Researcher: The target is an ArsR family transcriptional regulator from Oceanospirillales, with this sequence: MTPVELMKLLADETRLTSVIAMKSGPRCVCDLMEILQLSQPKVSRHLAILREAGLVETERRGQWVYYSLVPQLPAWVDQTINALAPVVIESVMESTPGITITPGESSACC

The starting binder is: STKDDLKEALKVLLELAAKNPKNAEIIKQAFINMLKQVGVKKKDIKEVEKEFEKKLEKIEKKD

Predicted starting complex, target first:
Amino acid sequence: MTPVELMKLLADETRLTSVIAMKSGPRCVCDLMEILQLSQPKVSRHLAILREAGLVETERRGQWVYYSLVPQLPAWVDQTINALAPVVIESVMESTPGITITPGESSACC
Amino acid sequence: STKDDLKEALKVLLELAAKNPKNAEIIKQAFINMLKQVGVKKKDIKEVEKEFEKKLEKIEKKD
Repeated sequence: MTPVELMKLLADETRLTSVIAMKSGPRCVCDLMEILQLSQPKVSRHLAILREAGLVETERRGQWVYYSLVPQLPAWVDQTINALAPVVIESVMESTPGITITPGESSACC
Repeated sequence: STKDDLKEALKVLLELAAKNPKNAEIIKQAFINMLKQVGVKKKDIKEVEKEFEKKLEKIEKKD
């Protein structure tokens, strides 16, 4: 991944908000729909872009799919994400539901 | 080329900063620090920073 590729991914407020929301742990599509105030098809499209770029991975937990940041991202990638957090942090803080970080077959996703 | 890559990155940054003018300094610093970490030459980083500030000032005057 190049610096330009990373900036193109993160220069979209929807994708930046999604990435910052995942800093606290895995998120299902329902969580991200609520945070982003977007329909499932729109959220899924942005998550696909992030996954194809190698920033996000999926894990099936029971009947639900959880999205999380790829573990052990390069330091320059992780630090860039953290530095951009203030751009979207107010919307993430206002819209983030009280979701547990403990993954499982939780109905908290839907 | 490296110069073409930096020009494209500058365009992307300006678009984000224009949508988030109160965070423009944060956006600039995040990008500048990223370029330092990946080993871009100091001269090229200073040029990108100067061009960002010049173009952002022009955008703010239109507001």

Modeller: All structures and binding changes here are computed by a prediction model, and none is measured.

Researcher: The first step is M34→A, in the binder's second helix, where the methionine rests against the target's P3, M7, W76 and T80. What happens?

Modeller: Predicted affinity rises, and this variant becomes the parent sequence. Alanine keeps contact with the target's P3 and W76, and the binder's F31 and L35 now reach P3 too. The long methionine may have been propping the surfaces apart, so that a smaller side chain lets the helix settle closer.

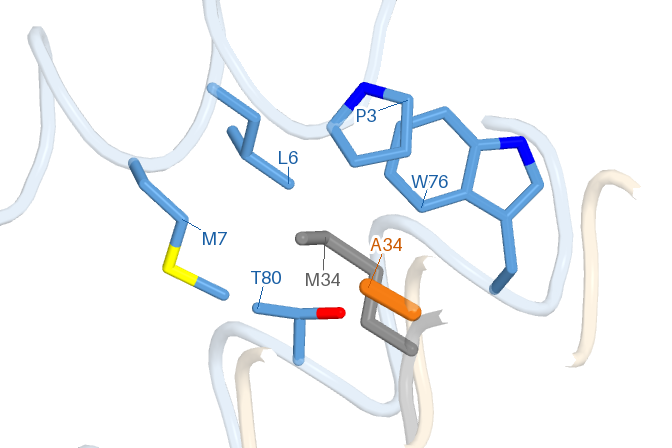
Binder substitution M34→A beside the target's P3, L6, M7, W76 and T80, with the old side chain in gray, the new one in orange and target residues in blue. Each close-up shows one of several predicted models, with close polar atoms joined by dashes; the discussion ignores those that don't recur across predictions.

Researcher: Next door, the binder's L35 now touches the target's P3. What does L35→Y do?

Modeller: It is expected to hurt, so leucine stays. Tyrosine still meets P3, and the binder's E8 gains the target's V4. However, the binder's V12 loses the target's A11, and its L16 loses the target's E13 and V87. The bulky ring may shift the binder enough to loosen its first helix.

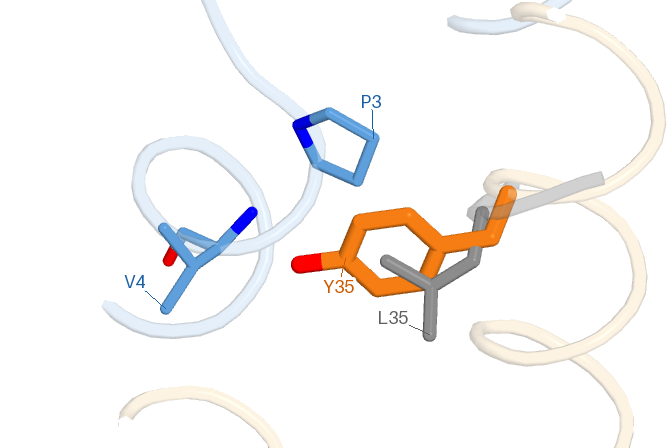
Binder substitution L35→Y with the target's P3 and V4.

Researcher: In that first helix, A9 sits against the target's V4. How does A9→G fare?

Modeller: Predicted affinity holds steady, and the parent sequence keeps alanine. Glycine hardly reaches V4, and nearby contacts reshuffle: the binder's E8 and F31 pick up V4, for instance, while its D5 lets go. The gains and losses plausibly cancel.

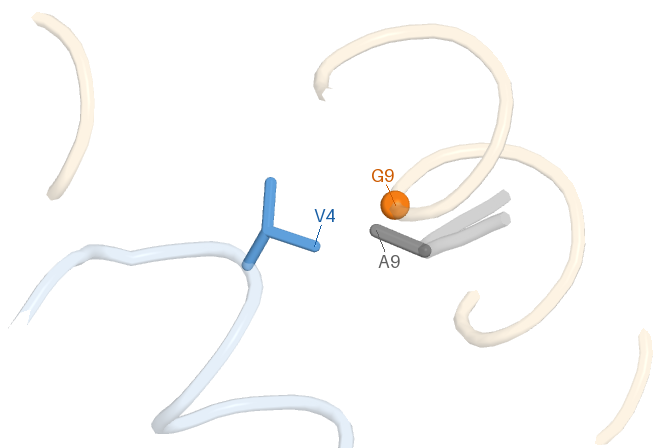
Binder substitution A9→G with the target's V4.

Researcher: The binder's F31, in the second helix, lies on the target's P3 and M7. What about F31→M?

Modeller: Predicted affinity falls, and the substitution is dropped. Methionine holds on to M7 but loses P3, and the binder's L16 comes away from the target's V87. A flexible chain, though still hydrophobic, probably covers this patch less well than a flat ring.

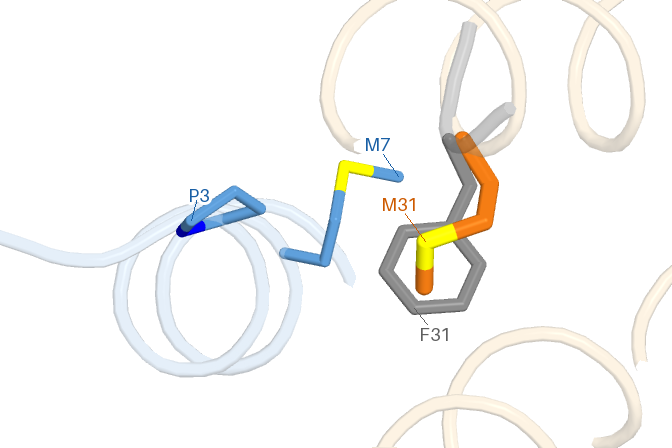
Binder substitution F31→M with the target's P3 and M7.

Researcher: The binder's E8, in the first helix, forms a salt bridge with the target's K8. What follows from E8→R?

Modeller: Predicted affinity falls sharply, so glutamate remains. The model cannot place this variant on the target with confidence, which leaves no new contacts to read. A likely cause is that arginine puts a long, positively charged side chain next to a positively charged lysine.

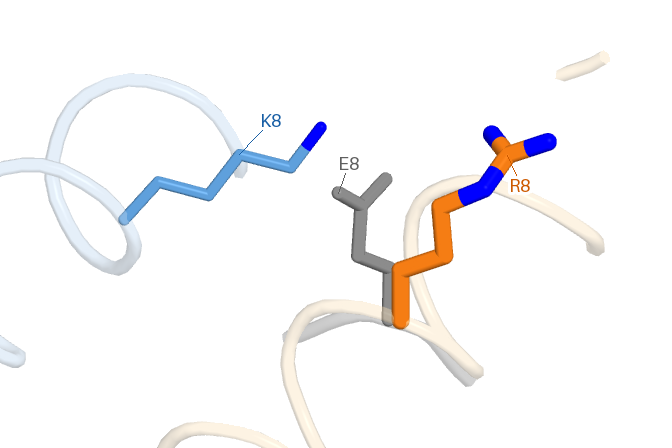
Binder substitution E8→R with the target's K8.

Researcher: Back at the binder's F31, with its ring on the target's P3 and M7, what does F31→G do?

Modeller: It is expected to hurt badly and is not kept. No reliable bound arrangement emerges. Removing the side chain presumably leaves a hole in the hydrophobic interface, and glycine also tends to destabilize helices. This fits the milder loss with methionine, which fills some of that space.

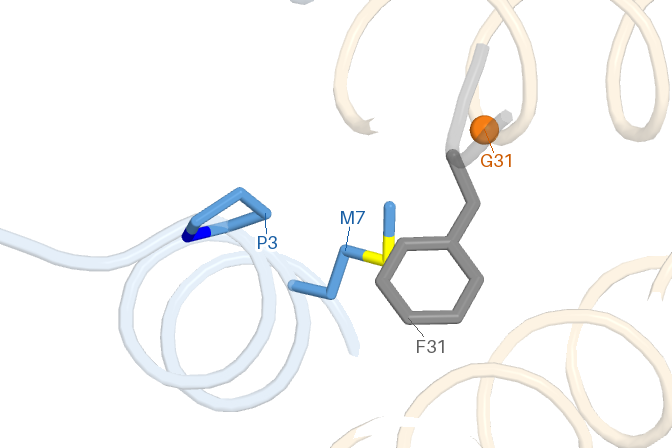
Binder substitution F31→G with the target's P3 and M7.

Researcher: L6, early in the binder's first helix, only grazes the target's V4. How about L6→F?

Modeller: Predicted affinity drops steeply, and leucine stays. The binder's placement becomes uncertain, and such a faint original contact does not explain why. Perhaps the larger ring disturbs the packing of the binder's own helices.

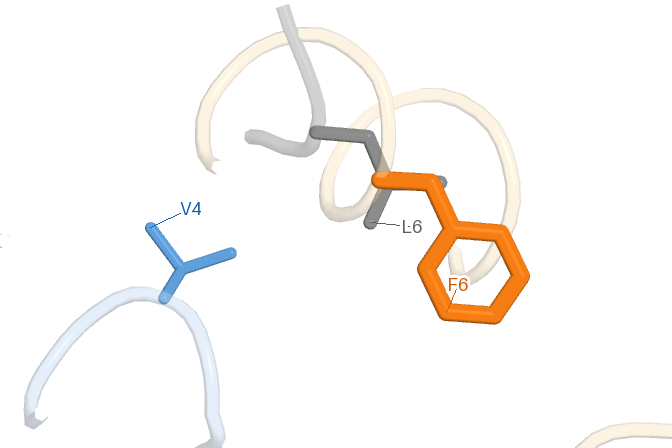
Binder substitution L6→F with the target's V4.

Researcher: Farther along that helix, V12 touches the target's K8 and A11. What comes of V12→I?

Modeller: Predicted binding is about the same, so the parent sequence stands. Isoleucine keeps K8 but no longer rests on A11. Both side chains are branched and hydrophobic, and the extra carbon seems to be tolerated without adding anything useful.

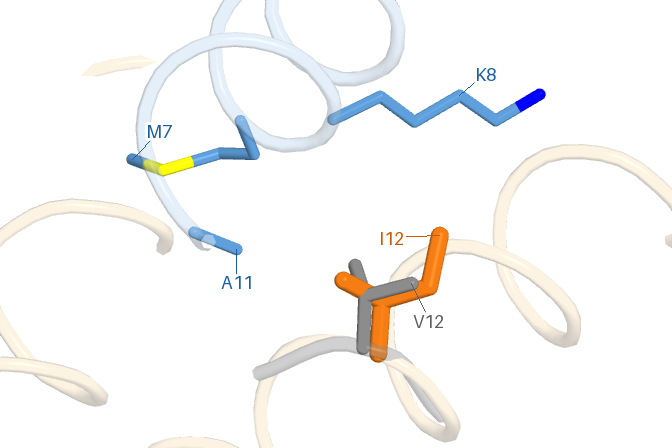
Binder substitution V12→I with the target's M7, K8 and A11.

Researcher: The binder's A30, in the second helix, sits against the target's L84. What is the result of A30→F?

Modeller: A large fall in predicted affinity, so alanine is retained. The model finds no convincing way to dock the variant. Alanine already reaches L84 with just a methyl group, which suggests that the surfaces are too close here to admit a ring.

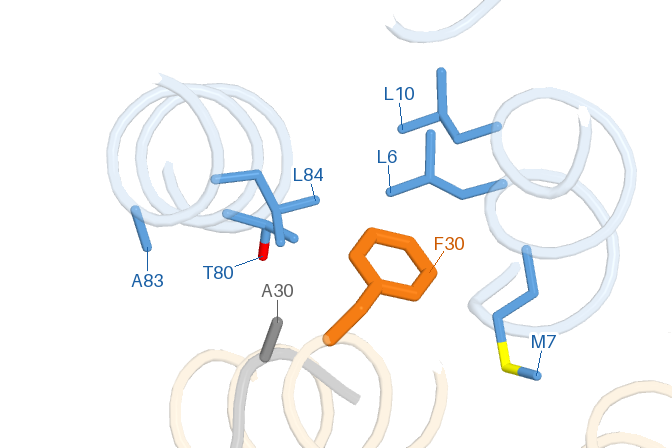
Binder substitution A30→F with the target's L6, M7, L10, T80, A83 and L84.

Researcher: In the loop between the binder's first two helices, N20 hydrogen-bonds to the target's E13 and touches its V87. What does N20→H do?

Modeller: It is expected to help, and it joins M34→A in the parent sequence. Histidine preserves the hydrogen bond and the V87 contact, and also lies against E13, while the binder's L16 gives up its own contact with that glutamate. The likely advantage is a ring that offers packing surface while still donating a hydrogen bond.

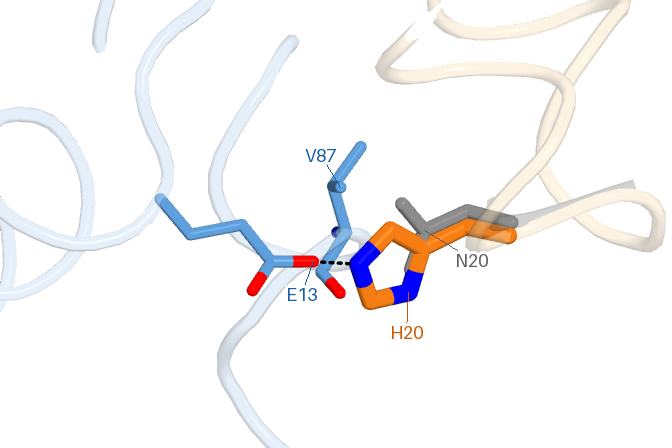
Binder substitution N20→H with the target's E13 and V87.

Researcher: In the same loop, N23 touches the target's V87. And N23→Y?

Modeller: Predicted affinity is essentially unchanged, and asparagine stays. Tyrosine keeps V87, reaches the target's P86 and hydrogen-bonds to its E90, but the binder's I26 loses P86. The ring may partly be taking over a neighbour's job, and an exposed hydrogen bond often adds little because water competes for it.

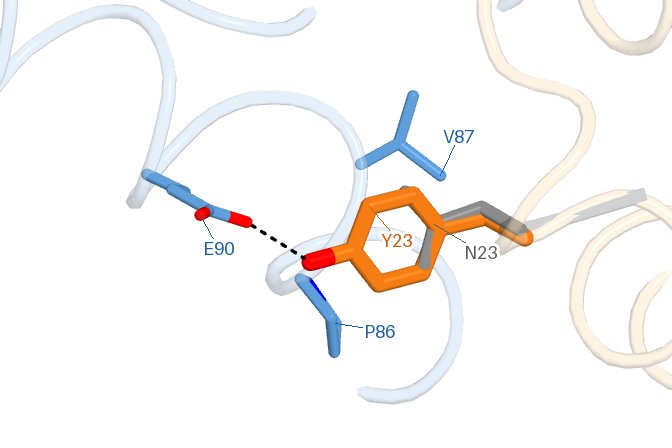
Binder substitution N23→Y with the target's P86, V87 and E90.

Researcher: The binder's L13, in the first helix, rests on the target's M7. How does L13→I compare?

Modeller: It makes no real difference to predicted binding and is not carried forward. Isoleucine meets M7 just as leucine does. This spot appears to accept either shape of a similarly sized hydrophobic side chain.

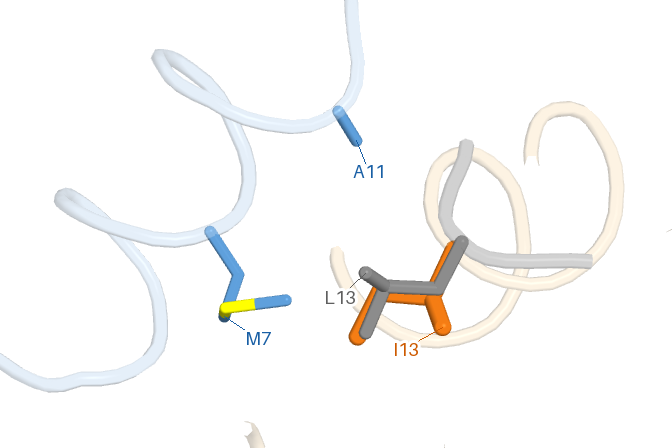
Binder substitution L13→I with the target's M7 and A11.

Researcher: Near the start of the binder's second helix, I26 contacts the target's P86. What happens with I26→T?

Modeller: Predicted affinity stays level, and the parent sequence keeps isoleucine. The smaller, more polar threonine loses P86 and only brushes the target's A83. That suggests the P86 contact contributes little.

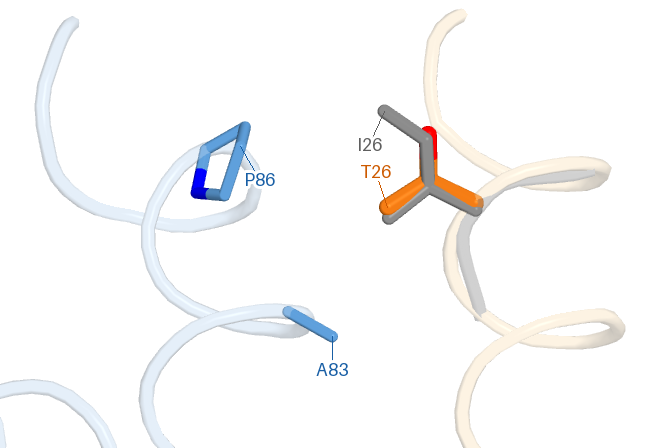
Binder substitution I26→T with the target's A83 and P86.

Researcher: The binder's F31 still lies across the target's P3 and M7. What about F31→Y?

Modeller: Predicted affinity rises, and tyrosine enters the parent sequence alongside A34 and H20. It touches the same P3 and M7, so the contacts do not explain the gain. Set beside methionine and glycine, it suggests that this site prefers an aromatic ring and has room for a hydroxyl.

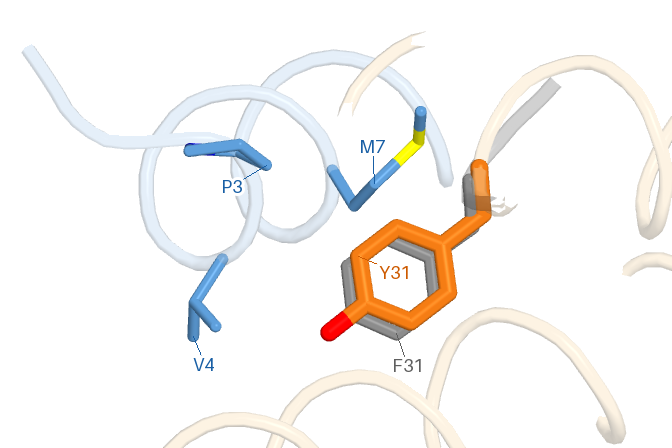
Binder substitution F31→Y with the target's P3, V4 and M7.

Researcher: Returning to the binder's loop, where N23 touches the target's V87, what does N23→I do?

Modeller: It is expected to hurt greatly, so asparagine remains. The prediction gives no trustworthy complex. Size alone is an unlikely cause, since the larger tyrosine is tolerated. Isoleucine branches right next to the backbone and has no polar group, so it may not suit the shape of this loop.

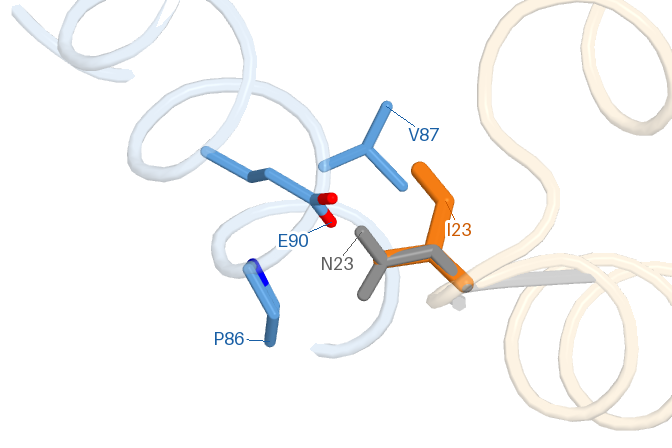
Binder substitution N23→I, laid onto the parent's pose, with the target's P86, V87 and E90.

Researcher: The binder's E8 still has its salt bridge to the target's K8. How does E8→D fare?

Modeller: Predicted affinity hardly moves, and glutamate is kept. The shorter aspartate only skims the target's V4 and K8, and the salt bridge is gone. The bridge itself therefore seems dispensable. Taken with the arginine result, what probably matters is the charge facing that lysine.

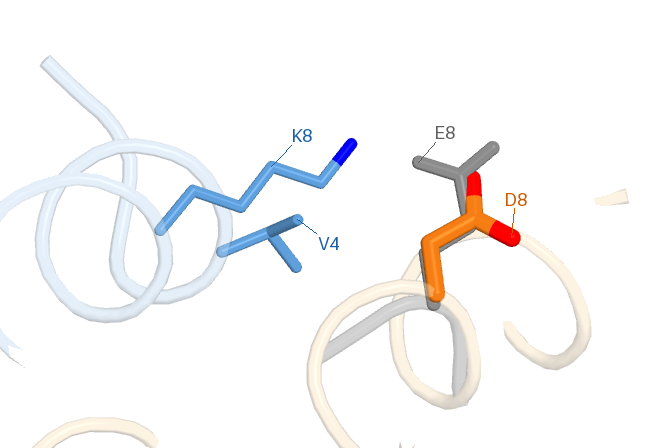
Binder substitution E8→D with the target's V4 and K8.

Researcher: Which design comes out best overall?

Modeller: The one carrying M34→A + N20→H + F31→Y. It has a confidently modelled interface and is predicted to bind far better than the starting binder. Its sequence is: STKDDLKEALKVLLELAAKHPKNAEIIKQAYINALKQVGVKKKDIKEVEKEFEKKLEKIEKKD

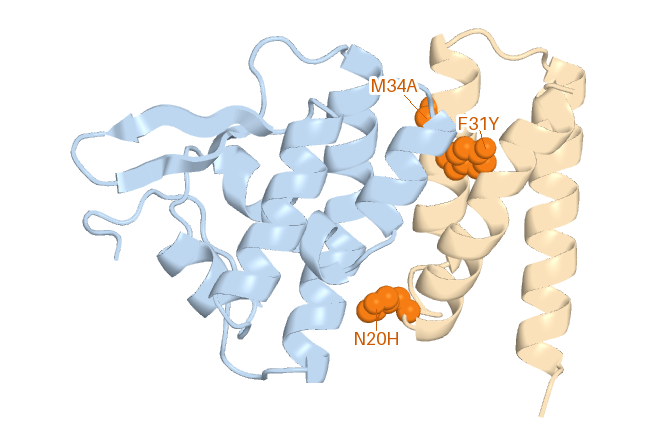
The whole final complex, with the target in pale blue, the binder in pale orange and the side chains that differ from the start as orange spheres.

Researcher: So what does this target want from a binder?

Modeller: The predictions favor close, mostly hydrophobic packing against its helices. The binder's second helix carries much of this, with an aromatic ring at 31, preferably tyrosine, over the target's P3 and M7. Small side chains suit 30 and 34, facing the target's L84 and its P3 and W76 respectively, and leucine does better than tyrosine at 35. The binder's I27, Q37 and V38 also contact the target, but no substitution tests them.

In the binder's first helix, the predictions favor an acidic residue at 8, near the target's K8, and medium-sized hydrophobic residues at 12 and 13, against its A11 and M7. In the loop, they favor histidine at 20, which both packs and hydrogen-bonds at the target's E13, and accept asparagine or tyrosine at 23. Binder positions 9 and 26 tolerate the smaller residues tried.

The binder changes expected to hurt most are arginine at 8, phenylalanine at 6 or 30, isoleucine at 23 and glycine at 31. Overall, the predictions favor side chains matched to the available space and the neighbouring charge, and extra bulk or an extra contact is no guarantee of a gain.